Mutations in a nanobody directed at a SunI-like PH domain

The starting design was a 125-residue nanobody set against a strand-rich surface of the sublancin immunity protein SunI-like PH domain-containing protein from Sutcliffiella horikoshii. All structures and outcomes here were computed, and none was measured experimentally.

Target sequence: MIGMEVKVTIKGENLIIKWQFSTISVPLSTILSVENDPTYSGTDKHALRIGFPSGHSDRVVIRTKSDTYLIFTSNGGLTDKIRSYISL

Starting nanobody: QVQLVESGGGSVQAGGSLRLSCAASGSISSFDDVGWFRQAPGKEREGVAALDTDDGDTYYANSVKGRFTVSLDNAKNTVYLQMNSLKPEDTALYYCAASKVPSSSSYSIVSNIYWGQGTQVTVSA

A model of the two together, with the target as the first chain:
């Protein structure tokens, strides 16, 4: 059972990150930045890695008050999609 | 407390079909994902099929793709697994599963997974 791509959506005031039968809910109010950062190595001890790194050229880095999320994706528009949730 | 109850398991000859059902005690549409896992003797539990309740997307293990279909009937609060062209290697204990992120307004949280008791499927050559 394999979903290859990470999916994002919004529910209420939370960013919803779904991958492979798992869901992470992140309150939008806690998000500090969303960047497409191909140089991010993921060595931050607080970084939570989501998705398959092989075969995916894009890295979306979401920094929150408590954690950093690193999303591996081939969807080049994912950063902008997440940013659009915050500007609402 | 979430309760998931499977039914429809049994014995069938290779090439046969079975339909598994999973009834939920709460609203099945309130979960983030619903689906089926299986465990054969001596093997690790593996995902078989899943349905994303938000957009209706379905996902399958490569070994069952084209033969199995997961579906959701919201009116009956039931998840189904239609299993066609069954093979001896499909023999396993099949578990209904559902995942749900608990409510949170102030911090990030990851979904919990709820499991049924399992229903046995046995496919003879």
């Amino acid at each position: 059972m394999i979903g290859m791509e990470v999916k994002v959506t919004i529910k209420g005031e939370n960013l919803i990150i779904k991958w492979q039968f798992s869901t992470i809910s992140v309150p939008l109010s806690t998000i500090l930045s969303v960047e497409n950062d191909p140089t991010y190595s993921g060595t931050d001890k607080h970084a939570l890695r989501i998705g398959f790194p092989s075969g995916h050229s894009d890295r979306v880095v979401i920094r929150t008050k408590s954690d950093t999320y690193l999303i591996f994706t081939s969807n080049g528009g994912l950063t902008d999609k997440i940013r659009s949730y915050i500007s609402l | 407390q979430v309760q998931l109850v499977e039914s429809g398991g049994g014995s069938v000859q290779a090439g046969g079909s079975l339909r598994l059902s999973c009834a939920a005690s709460g609203s099945i549409s309130s979960f983030d994902d619903v689906g089926w896992f299986r465990q054969a003797p001596g093997k690790e539990r593996e995902g078989v099929a899943a349905l994303d309740t938000d957009d209706g997307d379905t996902y399958y293990a490569n070994s069952v793709k084209g033969r199995f279909t997961v579906s959701l009937d919201n009116a009956k609060n039931t998840v189904y697994l239609q299993m066609n062209s069954l093979k001896p290697e499909d023999t396993a204990l099949y578990y209904c599963a559902a995942s749900k992120v608990p409510s949170s307004s102030s911090y990030s949280i990851v979904s919990n997974i709820y499991w049924g008791q399992g229903t046995q499927v046995t496919v003879s050559a």

Numbering runs sequentially along each chain, without an antibody scheme. Nanobody CDR3 lay along a target strand, where I109 and S111 made backbone hydrogen bonds with target S25 and T23. Nanobody D33, F37, A50, A97, S99 and I113 surrounded target F21, a loop residue. D32 and D33 in CDR1, with D52, D54, D55 and D57 in CDR2, formed salt bridges to a patch of target lysines, K7, K11 and K18. Each design below was compared with the parent, meaning the best design up to that point.

Design 1. With V101->I and I109->M, both in CDR3, predicted affinity decreased. I101 added target I24 to valine's contacts with T23 and S25, and M109 kept the backbone bond to target S25. However, nanobody D54 lost its salt bridge to target K18, and S104 its hydrogen bond to target N14. Neither mutation could be blamed individually.

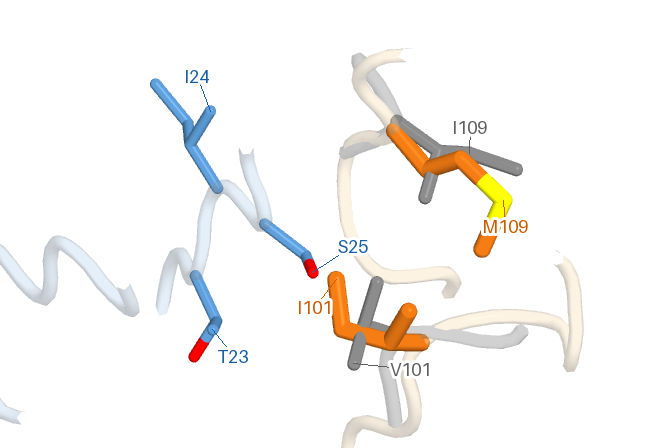
V101->I and I109->M near target T23, I24 and S25, with old side chains gray, new ones orange and target residues blue. The close-ups each come from a single predicted structure, whose polar contacts are dashed; the discussion ignores those that don't recur across predictions.

Design 2. I109->V alone was predicted to be advantageous, and this design became the parent. Valine made the same backbone bond to target S25 as isoleucine, so the contacts did not explain the gain.

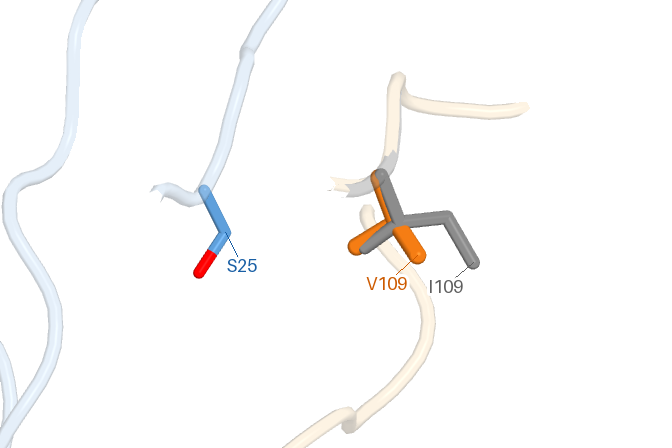
I109->V beside target S25.

Design 3. S111->N in CDR3 ranked worse. Asparagine retained serine's bonds to target T23, and also touched target S22 and bonded to the backbone of target F21. Nanobody S99 lost its own bond to that backbone, suggesting that the larger side chain displaced an existing partner.

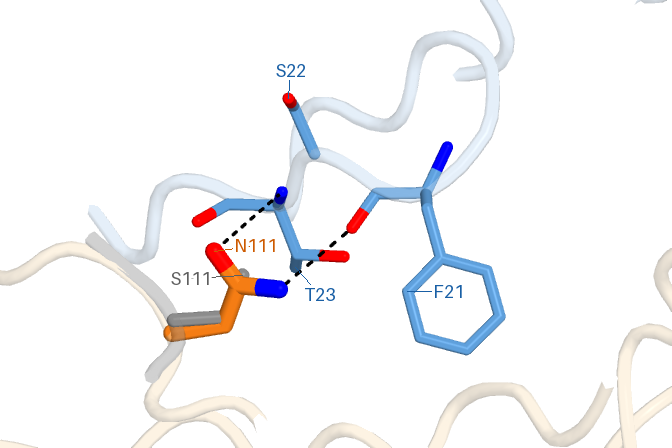
S111->N with target F21, S22 and T23.

Design 4. Combining D33->L in CDR1 with S111->N gave a design expected to be a weaker binder. L33 stayed against target F21 and reached target M4, but could not form aspartate's salt bridge to target K18. N111 behaved as before, and the S99 bond was again lost. Since S111->N had been unfavorable alone, leucine's effect remained unclear.

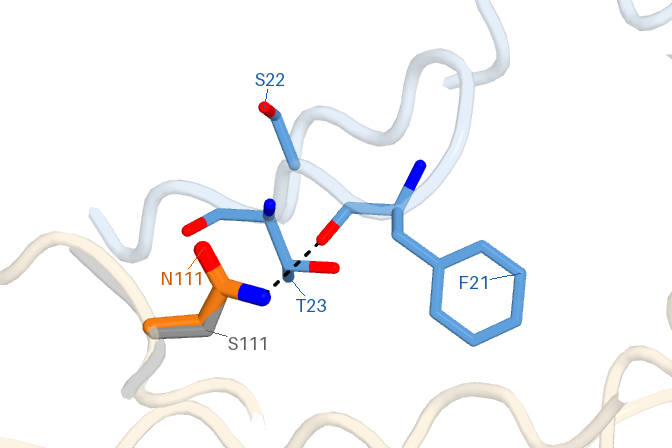
S111->N in design 4, with target F21, S22 and T23.

Design 5. D52->Y in CDR2 made binding far less likely, by the model. Aspartate had bridged target K7 and K18, whereas the tyrosine variant could not be placed reliably. A bulky neutral ring probably suited neither the space nor the charge between these lysines.

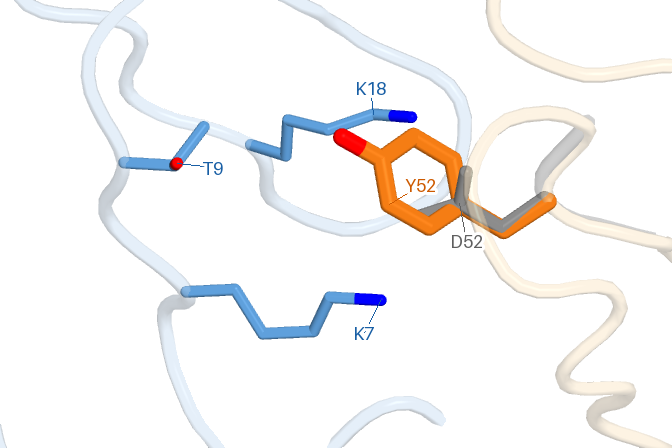
D52->Y laid onto the parent's pose, with target K7, T9 and K18.

Design 6. Y59->L in CDR2 was predicted to be very damaging. Tyrosine had rested on target G3 and hydrogen-bonded to target K7. Leucine, shorter and lacking a hydroxyl, met target M4 instead. The nanobody shifted, and D32 and S99 lost their hydrogen bonds to target K18 and F21, so tyrosine may have helped set its orientation.

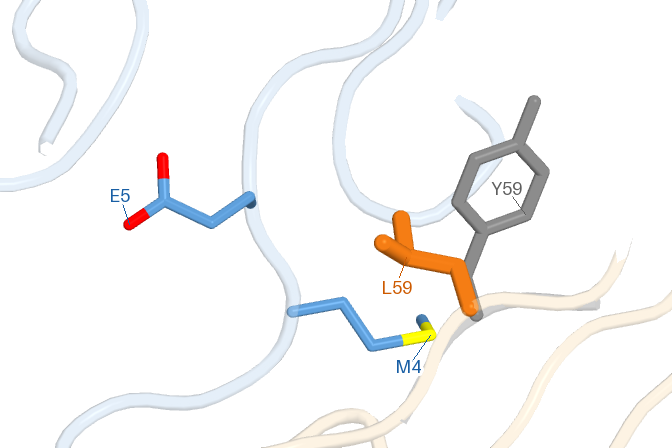
Y59->L near target M4 and E5, with the parent laid onto the new pose.

Design 7. When D55->L in CDR2 was paired with S108->T in CDR3, predicted affinity fell sharply. L55 had no persistent contact in place of the salt bridge to target K7, and nanobody D52 also let go of that lysine. T108 kept the hydrogen bond to target Y69 but lost contact with target V26. Weaker charge pairing was a plausible cause, though the mutations were not separated.

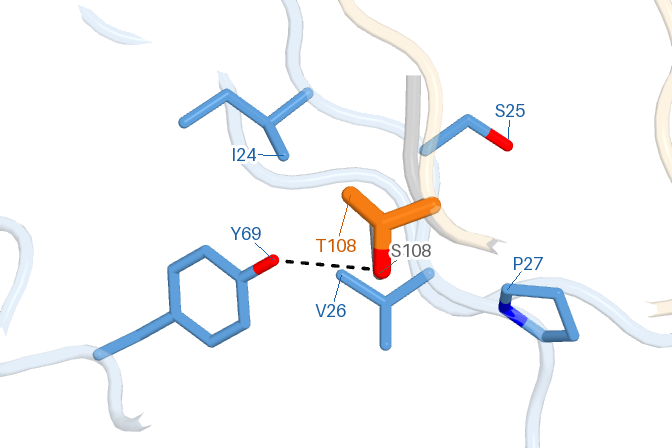
S108->T with target I24, S25, V26, P27 and Y69.

Design 8. D33->Q was predicted to be tolerated, ranking about level with the parent, which was retained. Glutamine still lay against target F21 but made no salt bridge to target K18. The charge at position 33 therefore seemed dispensable, perhaps because nanobody D52 also paired with that lysine.

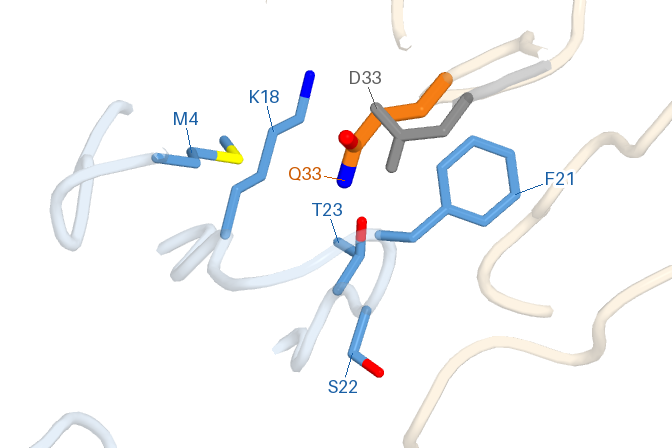
D33->Q with target M4, K18, F21, S22 and T23.

Design 9. The V101->H mutant was expected to be a much weaker binder. Valine had sat against target T23 and S25 on the strand, and with histidine no dependable binding arrangement emerged. The larger, polar ring may have fitted poorly where a compact aliphatic group had been.

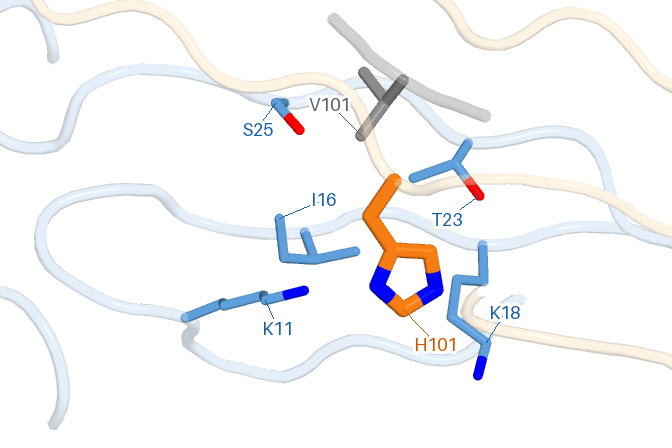
V101->H with target K11, I16, K18, T23 and S25.

Design 10. Y107->F and V109->I, both in CDR3, together ranked worse. Either ring at 107 only grazed target S25 and P27, and I109 kept the backbone bond to target S25. Nanobody S104 lost its bond to target N14. Reversing the favorable mutation of design 2 could have accounted for the decline, leaving phenylalanine's effect unknown.

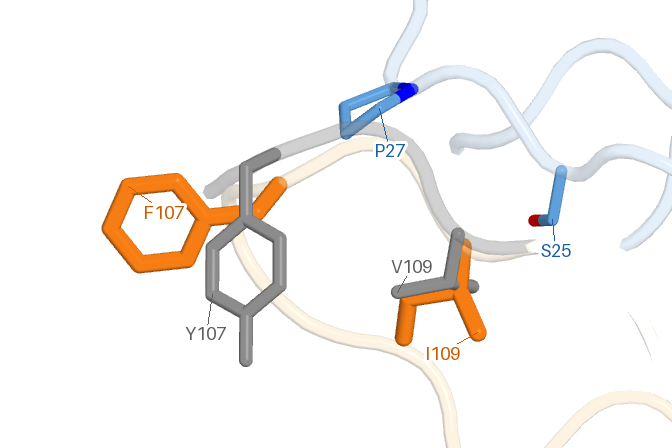
V109->I and Y107->F with target S25 and P27.

Design 11. A design carrying Y59->I and, in CDR3, S105->T was less likely to bind, by the model. Isoleucine gave up tyrosine's contacts with target G3 and K7 and found no lasting substitute. Position 105 remained peripheral, near target P27. The loss of tyrosine seemed the likelier cause, in keeping with design 6.

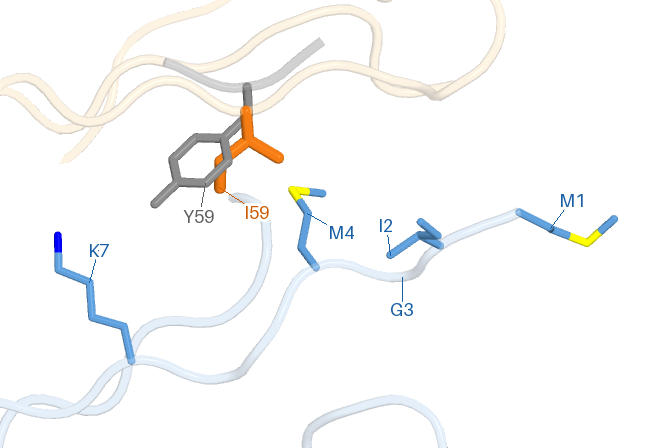
Y59->I with target M1, I2, G3, M4 and K7.

Design 12. For D54->N in CDR2 with S105->D, predicted affinity decreased. The neutral amide at 54 lost the salt bridge to target K11 and only brushed target K18. D105, like serine, hardly reached target P27 and S29. The negative charge had in effect moved from a lysine partner to a site without one, which may explain the result.

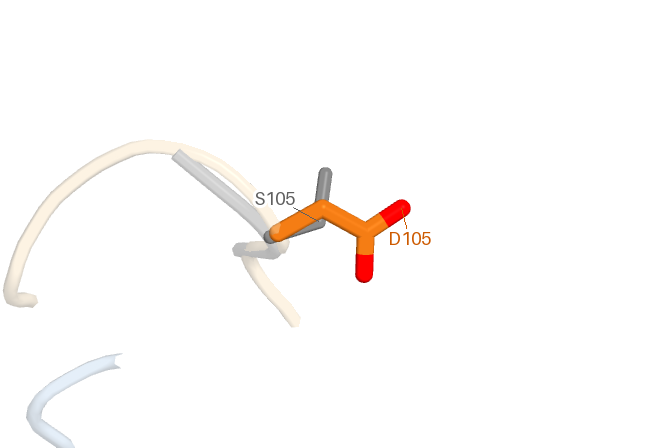
S105->D, with no target residue close enough to be drawn.

Design 13. Y59->R together with S111->G was predicted to be damaging. Arginine merely skimmed target I2 and brought positive charge near target K7, formerly tyrosine's partner. Glycine preserved the backbone pairing with target T23 but lost serine's side-chain contacts there, and nanobody S99 lost its bond to target F21. Either mutation could have contributed.

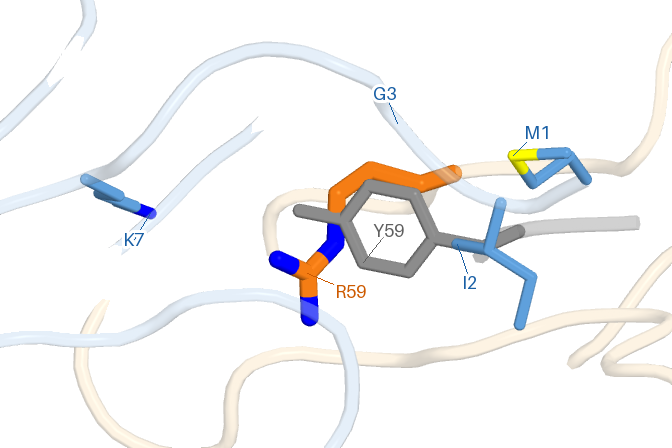
Y59->R with target M1, I2, G3 and K7.

Design 14. D32->V in CDR1 with Y107->N ranked far worse. No reliable complex was obtained. D32 had formed a salt bridge to target K11 and a backbone hydrogen bond to target K18, while Y107 had made only glancing contact. The lost charge was thus the more obvious suspect, although it was not tested alone.

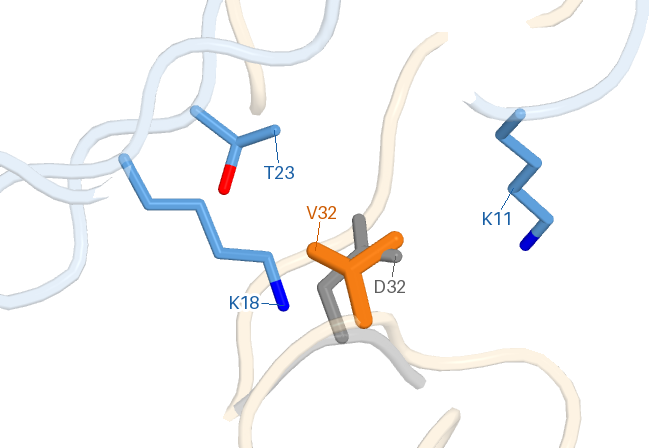
D32->V with target K11, K18 and T23.

Design 15. With D32->N and S111->R, binding became much less likely, by the model. The nanobody's placement was again uncertain. Asparagine removed a charged partner of target K11, and arginine introduced a long cationic chain where serine had fitted against target T23. Both changes made the nanobody more positive toward a lysine-rich surface.

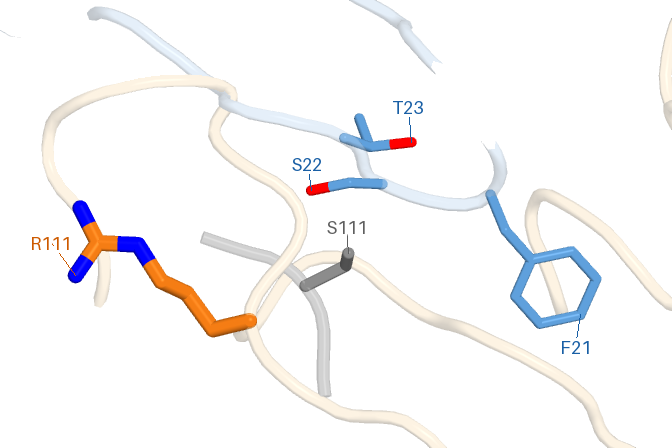
S111->R laid onto the parent's pose, with target F21, S22 and T23.

Design 16. Y107->F plus S111->D was expected to give a far weaker binder. There was no trustworthy pose to inspect. The change at 107 removed only a hydroxyl at the interface edge. Serine 111, however, had donated a hydrogen bond to the backbone of target T23, which a charged aspartate side chain cannot do.

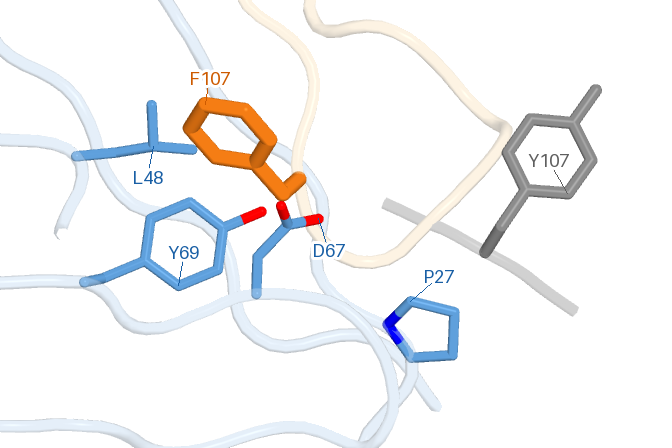
Y107->F laid onto the parent's pose, with target P27, L48, D67 and Y69.

Design 17. Pairing S106->V in CDR3 with S111->D also lowered predicted affinity greatly. This variant likewise had no well-defined placement. S106 had been only marginally in contact with target P27 and T30. Aspartate 111 was common to this design and the previous one, which pointed to, without proving, a poor fit for a carboxylate against the target strand.

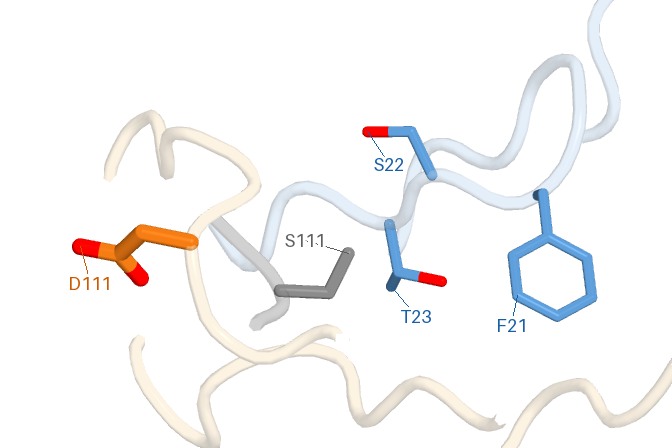
S111->D laid onto the parent's pose, with target F21, S22 and T23.

Design 18. With D33->Y and V109->M, predicted affinity increased, and this design became the parent. Tyrosine gave up the salt bridge but lay against target K18, F21 and S22 and hydrogen-bonded to the backbone of target W19. Nanobody D32 gained a hydrogen bond to target T23, while M109 kept the backbone bond to target S25. The new contacts suggested that tyrosine filled this site better, but neither mutation was isolated.

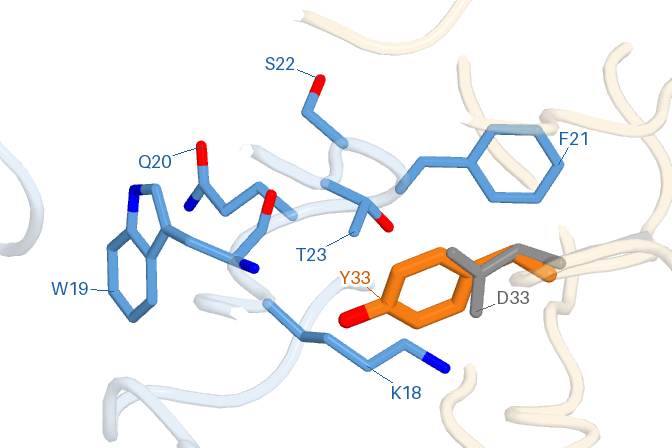
D33->Y with target K18, W19, Q20, F21, S22 and T23.

Design 18 was the best overall. It ranked far better than the start, with a confidently predicted interface, and differed from it by D33->Y and I109->M.

Final nanobody: QVQLVESGGGSVQAGGSLRLSCAASGSISSFDYVGWFRQAPGKEREGVAALDTDDGDTYYANSVKGRFTVSLDNAKNTVYLQMNSLKPEDTALYYCAASKVPSSSSYSMVSNIYWGQGTQVTVSA

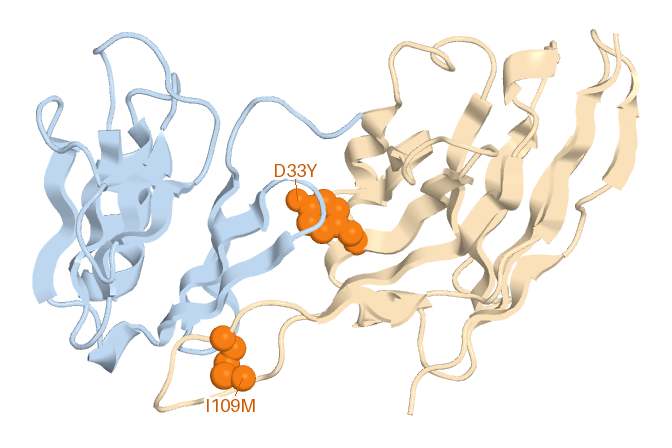
The final complex, with the target pale blue, the nanobody pale orange and side chains that differ from the start as orange spheres.

For this target, the predictions favored acidic side chains at nanobody positions 32, 52, 54, 55 and 57, facing target K7, K11 and K18, although only D52 was mutated alone and D57 was never varied. They favored enclosing target F21 with nanobody F37, A50, A97, S99 and I113. Beside these, position 33 did not need a charge, and the best design had tyrosine there. Tyrosine was also preferred at 59, where it offered both a ring and a hydroxyl to the target's N-terminal region.

Along the target strand from T23 to S25, the predictions favored keeping CDR3's backbone pairing, with a compact valine at 101 and a small hydrogen-bond donor, serine, at 111. Position 109 bonded through its backbone with each aliphatic residue tried, and valine or, alongside Y33, methionine did best. The changes to avoid were removing the acids at 32, 52, 54 or 55, replacing Y59, placing histidine at 101, and putting larger or charged side chains at 111.